Substitutions in a nanobody against a hydrogenase maturation protease

A methionine sits in a surface loop of the hydrogenase maturation protease from Pseudomonadota, offering a flexible, nonpolar side chain to anything that docks there. The site around it includes a strand, part of a helix and neighboring loops. Here we compare variants of a nanobody aimed at that surface. All structures and outcomes come from predictions of the interface, and none has been checked by experiment.

The target sequence is: MLKLLIFGYGNPGRGDDALGPLLIERLAQLELAGVTCLVDMQLLIEHASDLTGFDQIIFVDADISCGEPFEFSAVHAEKDSSYTSHTLTPAALLFVYLQIYQHAAPPAFLLRIRGYHFELGDTLSARAGVNLEAAIKQIQQWHLQHV

The starting nanobody is: EVQLVESGGGVVQPGGSLRLSCAASGFTISRYLMYWYRQAAGIERELIASISRDGDIEGVKSVKGRFTISRDNSENTMYLQMNSLRAEDTGLYYCAKVVFTKIDGGGGGPSLKTYWGQGTLVTVSS

Predicted structure:
């Protein structure tokens, strides 16, 4: 059985930045076979160890600039000297994995869900909610194709 | 057992200051996203400030520049410094712990859960 990690991240107190965590909450309720869900506020270097033992990885976050309803694309390890120690991009985390384990991380993808309002204290916008439903369907369809 | 105990509330005149404390037990406060909320009479609790695990702080627009969240990891305590207090700041103030979980496979998925303290009352009156 394909072992799939879906890792959603974002700050649930910042309106549409809750899209990653909310997608994970919804996917966990579906109990998809072979799927492991992780959630956190942000990607950290320590998360490299969480990527081990999977066949594929999908990272999920909110994005104010991507196309609607979401964009889904492959992501590859990239050294990013401009990132801070506080947060990592998926590509930077995959590079950390490569440095630690001396082999490439499992094939990884990034699902960027279009969001609109990201102020602390904002609630999820209605438009972001529509995009969230579309992203859930994308994950379900992708999972069915790889079962 | 997770416990959050707020203190430092009281009566203050407009323009005054108060410092609220949130003593945490049963967990290490710096490992979690922590919030301050407040609740005025007849209104739902509202988020007012946050501190991330790496120490990034922020307040909502209505308190930005007046309230500052901080923590002391050696005391396992979070603080809210409230300056330039206004009548609309009157309410019950809660600290909150946000929990992120990891799970394997389907079933019993992760959830975002919020633990609350019992609150401390702040009254701003002339």
């Amino acid at each position: 059985m394909l072992k799939l990690l879906i890792f959603g991240y974002g700050n649930p107190g910042r309106g549409d930045d809750a899209l990653g965590p909310l997608l994970i909450e919804r996917l966990a309720q579906l109990e998809l076979a072979g799927v492991t869900c992780l959630v956190d506020m942000q990607l950290l270097i320590e998360h490299a160890s969480d990527l081990t033992g999977f066949d594929q990885i999908i990272f999920v976050d909110a994005d104010i600039s991507c196309g609607e309803p979401f964009e889904f694309s492959a992501v590859h390890a990239e050294k990013d000297s401009s990132y801070t120690s506080h947060t990592l991009t998926p590509a930077a985390l995959l590079f950390v994995y490569l440095q630690i384990y001396q082999h490439a991380a499992p094939p990884a993808f990034l699902l960027r869900i279009r969001g609109y309002h990201f102020e602390l204290g904002d609630t999820l916008s209605a438009r972001a909610g529509v995009n969230l439903e579309a992203a859930i369907k994308q994950i379900q369809q992708w999972h069915l194709q790889h079962v | 057992e997770v416990q959050l105990v707020e203190s430092g509330g009281g009566v203050v005149q407009p323009g005054g200051s108060l410092r609220l404390s949130c003593a945490a037990s049963g967990f290490t406060i710096s490992r979690y996203l922590m919030y301050w909320y407040r609740q005025a009479a007849g209104i739902e609790r509202e988020l007012i400030a946050s501190i991330s695990r790496d120490g990034d702080i922020e307040g909502v627009k209505s308190v930005k520049g007046r309230f500052t969240i901080s923590r002391d990891n050696s005391e396992n305590t979070m603080y809210l410094q409230m300056n330039s207090l206004r009548a609309e700041d009157t309410g019950l103030y809660y600290c909150a712990k946000v929990v992120f979980t990891k799970i394997d496979g389907g079933g019993g998925g992760p959830s975002l859960k919020t633990y609350w303290g019992q609150g401390t009352l702040v009254t701003v009156s002339s």

Residues are numbered sequentially along each chain, without an antibody numbering scheme. In the starting model, the nanobody's Leu33, Ser52 and Phe100, one from each of its binding loops (CDR1, CDR2 and CDR3), gather around that methionine, target Met41. The long CDR3 follows the target strand from Val35 to Asp40, while CDR2 and nearby framework residues cover target Leu120. Each round alters the baseline, meaning the best design so far.

Round 1 makes the substitution Gly107→Tyr in CDR3, and predicted affinity is about the same. The glycine only grazes target Ala28 and Glu31, and the tyrosine finds no lasting partner. A large ring seems to add little without a surface to rest on, and the starting design remains the baseline.

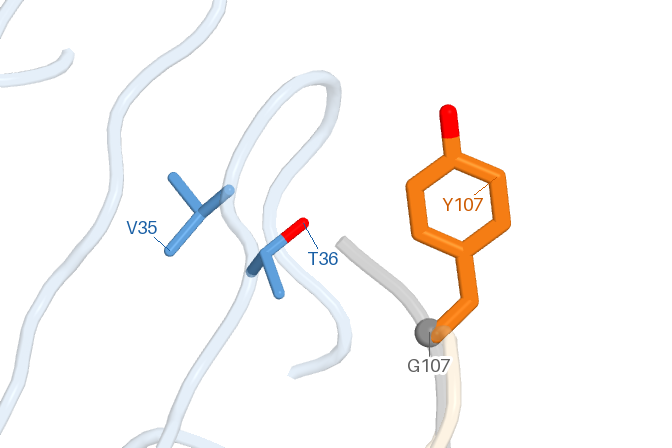
Gly107→Tyr with the old binder laid onto the new pose, showing the old residue in gray, the new one in orange and target Val35 and Thr36 in blue. Here and below, any dashes link polar atoms that lie close in one sampled model; the text goes by what most predictions agree on, which may be fewer bonds.

Round 2 tries Asp104→His, also in CDR3, with no real change in predicted affinity. Both side chains merely brush target Thr36, so the negative charge appears to matter little here. Asp104 stays.

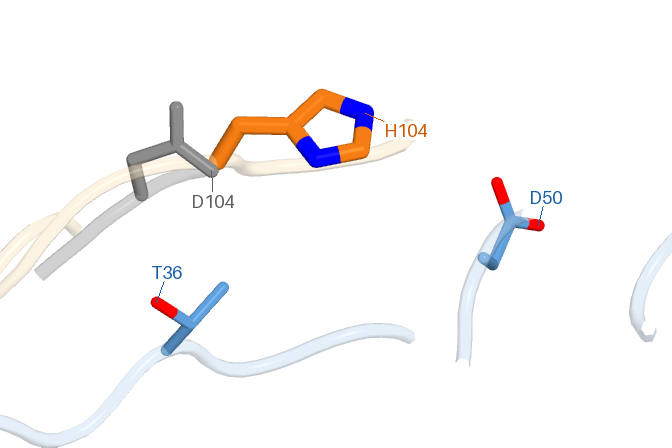
Asp104→His, with target Thr36 and Asp50.

Next door, Ile103→Phe in round 3 leaves predicted affinity level. The isoleucine rests against target Cys37, whereas the phenylalanine leans on Thr36. Binder Val98 gains contact with target Met41, but binder Tyr35 loses its hydrogen bond to the target Gly13 backbone, and binder Arg53 its salt bridge to target Asp40. These shifts may cancel out, and the baseline keeps isoleucine.

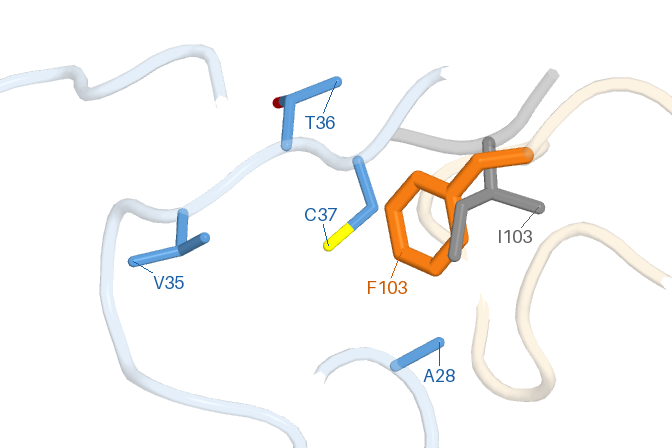
Ile103→Phe, with target Ala28, Val35, Thr36 and Cys37.

Round 4 pairs Thr101→Gly with Lys102→Arg in CDR3, and predicted affinity increases. Where the threonine hardly reaches target Val39, the glycine forms a hydrogen bond with it, backbone to backbone. Removing a branched side chain plausibly lets the loop settle against the strand. The arginine lies against target Thr36, giving up the lysine's contact with Leu38 and salt bridge to Asp50 in this model, and binder Pro110 leaves target Ile24 and Cys37. Neither substitution can take the credit alone, and both enter the baseline.

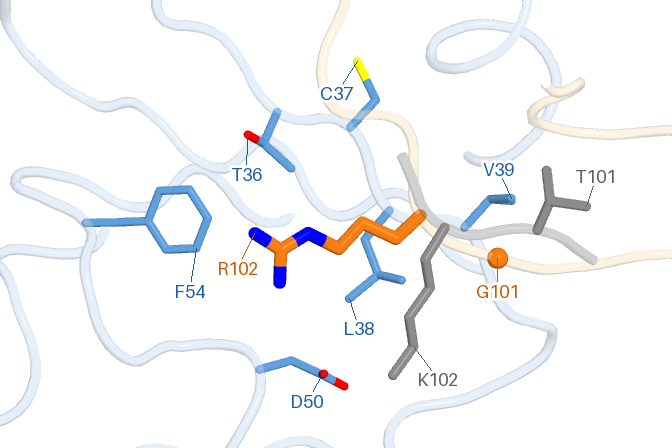
Thr101→Gly and Lys102→Arg, with target Thr36 through Val39, Asp50 and Phe54.

With Arg102→Tyr and Ser111→Pro, both in CDR3, predicted affinity holds steady in round 5. The tyrosine keeps the arginine's contact with target Thr36 and adds Leu38. The proline nestles against Ile24, Glu25 and Ala28 of the target helix, where the serine only skims Glu25. Binder Asp104 also meets target Thr36, while binder Leu112 parts from target Pro21. The extra packing brings no net benefit, and neither change is kept.

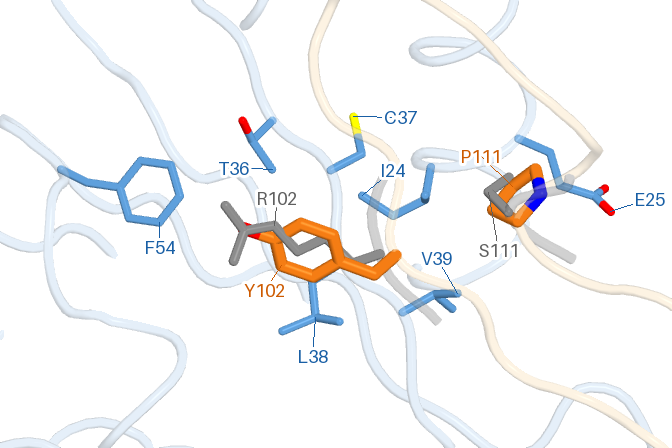
Arg102→Tyr and Ser111→Pro, with target residues including Ile24, Glu25, Thr36 and Leu38.

Round 6 introduces Ser52→Asp in CDR2, and predicted affinity is higher. In the current baseline the serine makes only glancing contact with target Met41, while the aspartate sits against it. Nearby, binder Asp54 gains a hydrogen bond to target His86. A carboxylate is not an obvious partner for methionine, so the benefit may come from a fuller fit or from the way it shapes CDR2. Asp52 is carried forward.

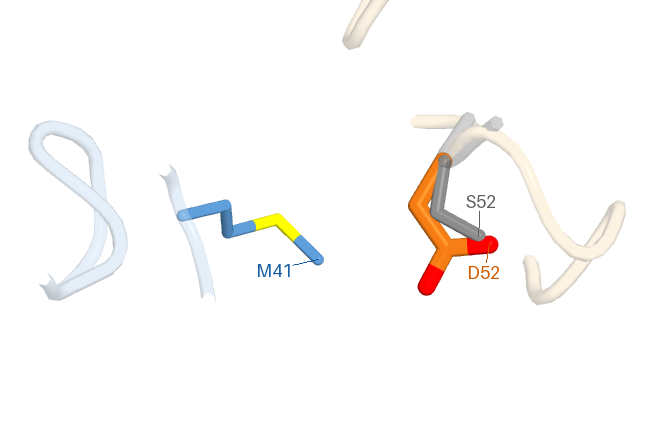
Ser52→Asp, with target Met41.

Further along CDR2, Gly59→Ser in round 7 makes no appreciable difference to predicted affinity. Either residue lies at the very edge of contact with target Leu120, and the added hydroxyl picks up no hydrogen bond to the target. The baseline is unchanged.

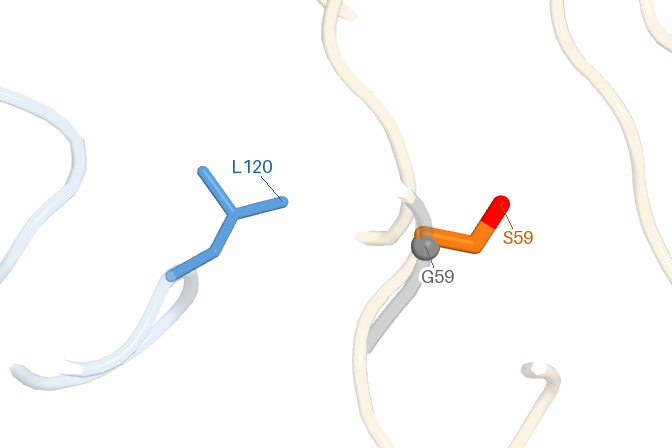
Gly59→Ser, with target Leu120.

Round 8 changes the adjacent residue, Glu58→Ile, and predicted affinity decreases sharply. The glutamate forms a salt bridge with target Arg14 and lies against Leu120, though it is also close to the negative charge of target Glu119. Isoleucine preserves the Leu120 contact and removes both charge interactions. The salt bridge seems to be worth far more than any relief from repulsion, so Glu58 stays.

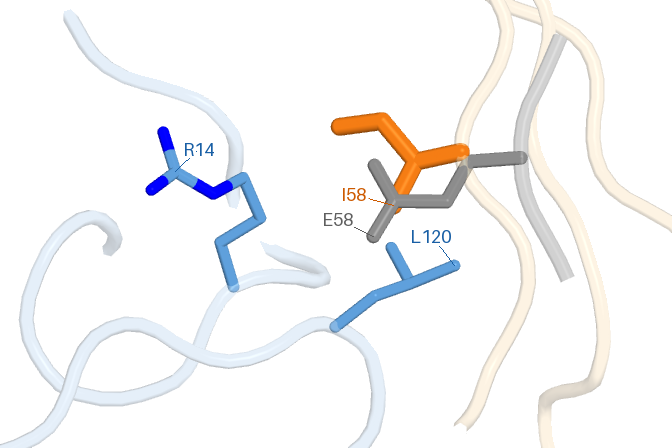
Glu58→Ile, with target Arg14 and Leu120.

In round 9, Leu33→Ile in CDR1 gives lower predicted affinity. Leucine fits against target Met41, but isoleucine scarcely reaches it or target Asn11. Binder Asp52 also loses its Met41 contact, and binder Asp54 its hydrogen bond to target His86. The two isomers differ in where they branch, which suggests that this patch depends on shape as well as nonpolar character. Leucine is retained.

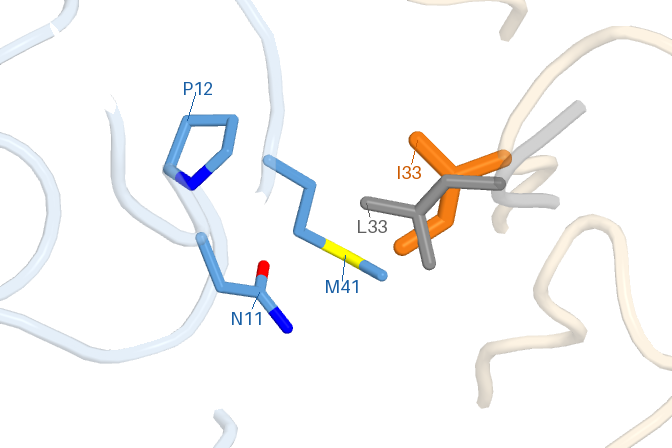
Leu33→Ile, with target Asn11, Pro12 and Met41.

Round 10 returns to CDR3 with Gly101→Ser, and predicted affinity is essentially unchanged. The backbone hydrogen bond to target Val39 disappears, leaving the serine in faint contact with the strand. Further along, however, the backbone of binder Gly105 bonds to target Thr36, and that of binder Gly106 to the backbones of target Leu32 and Val35. One attachment may compensate for the other. Gly101 remains in the baseline.

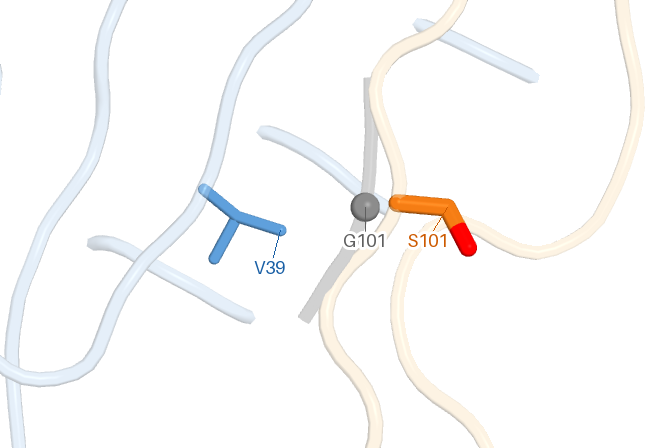
Gly101→Ser, with target Val39.

Round 11 tests Ser111→Ala in CDR3, and predicted affinity increases. The serine lightly touches target Ile24, Glu25 and Val39, whereas the alanine uses its backbone to hydrogen bond with Glu25. Binder Gly105 also gains a backbone bond to target Thr36, as does binder Gly106 to target Leu32 and Val35, this time with the Val39 bond intact. A methyl group cannot make hydrogen bonds, so it probably helps by favoring a suitable loop shape. Ala111 joins the baseline.

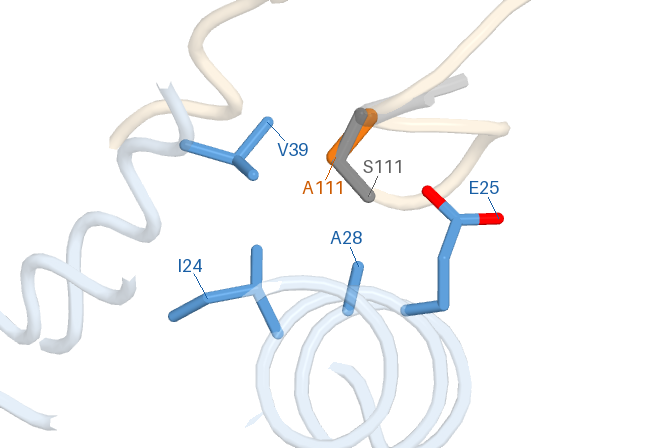
Ser111→Ala, with target Ile24, Glu25, Ala28 and Val39.

After Phe100→Tyr in round 12, predicted affinity is lower. At this CDR3 position both rings lie against target Pro12, Val39, Asp40 and Met41, and the tyrosine even adds a hydrogen bond to the target Gly10 backbone. The contacts do not explain the loss, although burying a hydroxyl can cost more in lost hydration than a new bond repays. Phenylalanine stays.

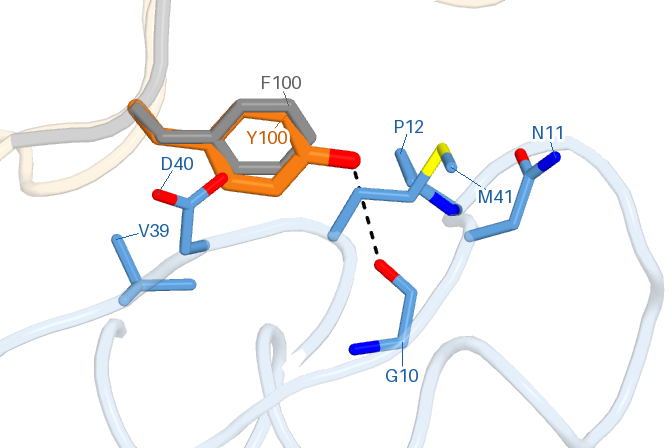
Phe100→Tyr, with target Gly10 through Pro12 and Val39 through Met41.

Round 13 combines Gly59→Tyr in CDR2 with Gly106→His in CDR3, and predicted affinity decreases. The tyrosine, like the glycine before it, hardly engages target Leu120. The histidine has no stable contact, so the backbone bonds to target Leu32 and Val35 vanish, along with the bond from binder Gly105 to target Thr36. New packing by binder Ile103 and Ala111 does not rescue the design. The lost bonds point toward position 106, though the pair does not isolate it, and both changes are dropped.

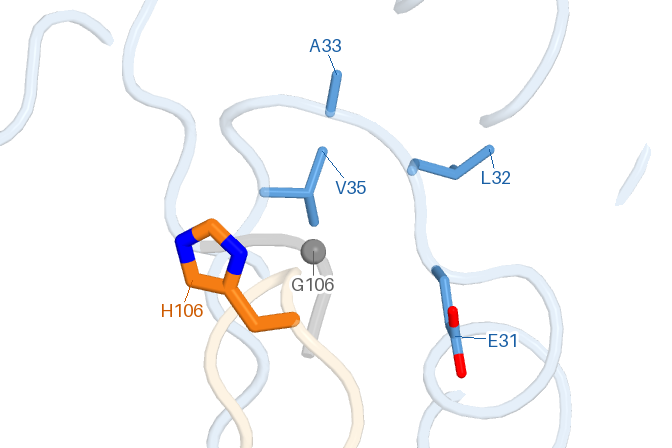
Gly106→His, with target Glu31, Leu32, Ala33 and Val35.

Gly101→Leu, in round 14, yields lower predicted affinity and is set aside. The backbone bond from this CDR3 position to target Val39 is lost, and the leucine only skims Cys37 and Val39, although binder Ala111 and Leu112 gain packing with target Glu25 and Pro21, respectively. Of the residues tried here, only glycine makes that bond. Serine may be tolerated because it is small and its loss comes with new backbone bonds elsewhere.

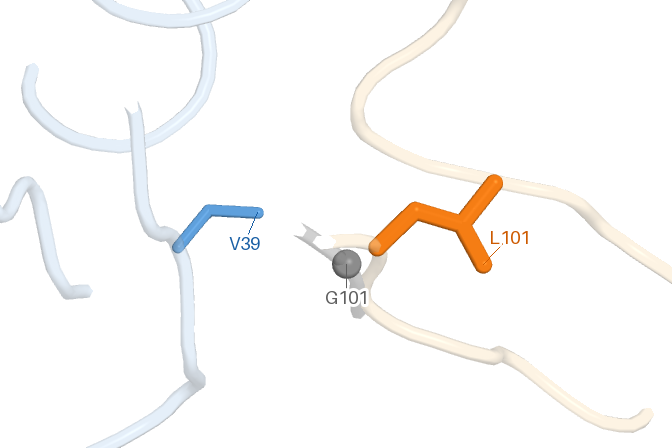
Gly101→Leu, with target Val39.

Round 15 brings Arg102→Glu and Asp104→Ala into CDR3, and predicted affinity decreases. In the present baseline, the arginine lies across target Thr36 and Leu38 and forms a salt bridge with Asp50. Glutamate keeps only the Leu38 contact and has the same charge as Asp50. Position 104 stays marginal as alanine. Binder Ile103 and Ala111 gain packing on the helix, but the loop loses backbone bonds to target Val39, Thr36 and Leu32. The charge reversal is a plausible cause, though it is not tested alone, and neither substitution is kept.

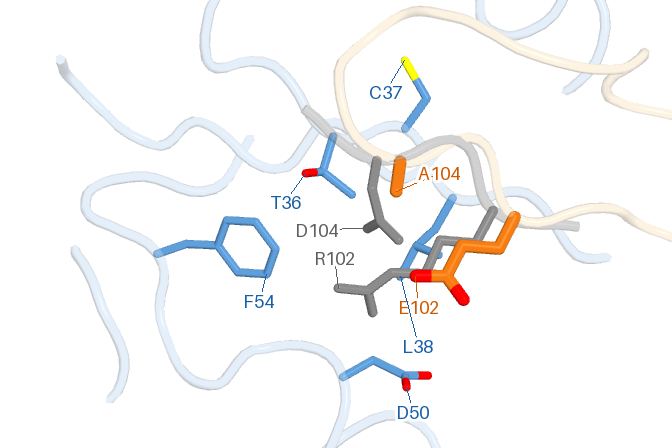
Arg102→Glu and Asp104→Ala, with target Thr36, Cys37, Leu38, Asp50 and Phe54.

Round 16 makes Arg102→Tyr by itself, and predicted affinity is lower. The ring still covers target Thr36 and Leu38 but cannot form the salt bridge to Asp50. Binder Gly106 loses its backbone bonds and binder Leu112 its packing with target Glu25, despite added packing by binder Ile103 and Ala111. The same tyrosine may have cost nothing overall in round 5 because it came with Pro111, or because that baseline lacked the salt bridge. Arg102 stays.

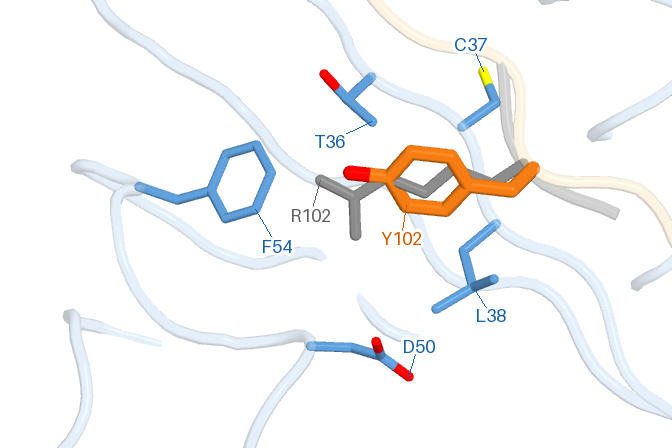
Arg102→Tyr, with target Thr36, Cys37, Leu38, Asp50 and Phe54.

In round 17, Leu112→Lys in CDR3 leaves predicted affinity far lower. The leucine rests against target Pro12 and Glu25, and its backbone hydrogen bonds to Glu25. Lysine retains only the Pro12 contact and forms no salt bridge with the glutamate. Binder Ala111 loses its own bond to Glu25, and the loop's backbone bonds from Gly105 to target Thr36 and Gly106 to target Val35 also go, while binder Ile103 and Asp104 pick up contacts. The leucine appears to be a nonpolar anchor for much of the loop, and it is kept.

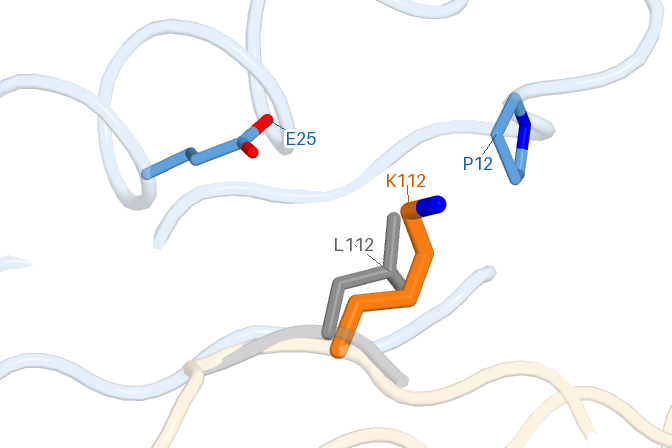
Leu112→Lys, with target Pro12 and Glu25.

The best design overall is the baseline from round 11, which carries Ser52→Asp, Thr101→Gly, Lys102→Arg and Ser111→Ala. Its predicted affinity is far higher than that of the starting nanobody, and its interface is modelled with confidence.

Its sequence is: EVQLVESGGGVVQPGGSLRLSCAASGFTISRYLMYWYRQAAGIERELIASIDRDGDIEGVKSVKGRFTISRDNSENTMYLQMNSLRAEDTGLYYCAKVVFGRIDGGGGGPALKTYWGQGTLVTVSS

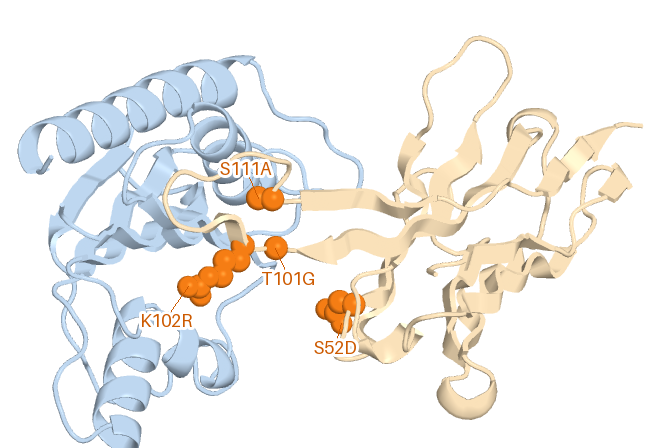
The whole final complex, with the target in pale blue, the nanobody in pale orange and the side chains that differ from the start as orange spheres.

The predictions favor a binder that fits closely around target Met41, using leucine at 33, aspartate at 52 and phenylalanine at 100. They also favor matched charges, above all binder Glu58 opposite target Arg14, along with binder Arg102 opposite target Asp50. Other contacts support the model but were never varied: binder Arg53 pairs with target Asp40, binder Tyr35 hydrogen bonds to target Asn11 and Gly13, and binder Leu47, Ser50 and Val60 cover target Leu120.

Along the target's strand and helix, the predictions favor a CDR3 that attaches through its backbone, with a small residue, preferably glycine, at 101, glycines at 105 and 106, alanine at 111 and leucine at 112. Larger side chains at binder positions 103, 104 and 107 bring no predicted gain. The changes most worth avoiding are removing the charge at 58 and placing a lysine at 112, followed by isoleucine at 33, tyrosine at 100, bulk at 101 and probably 106, and loss of the positive charge at 102.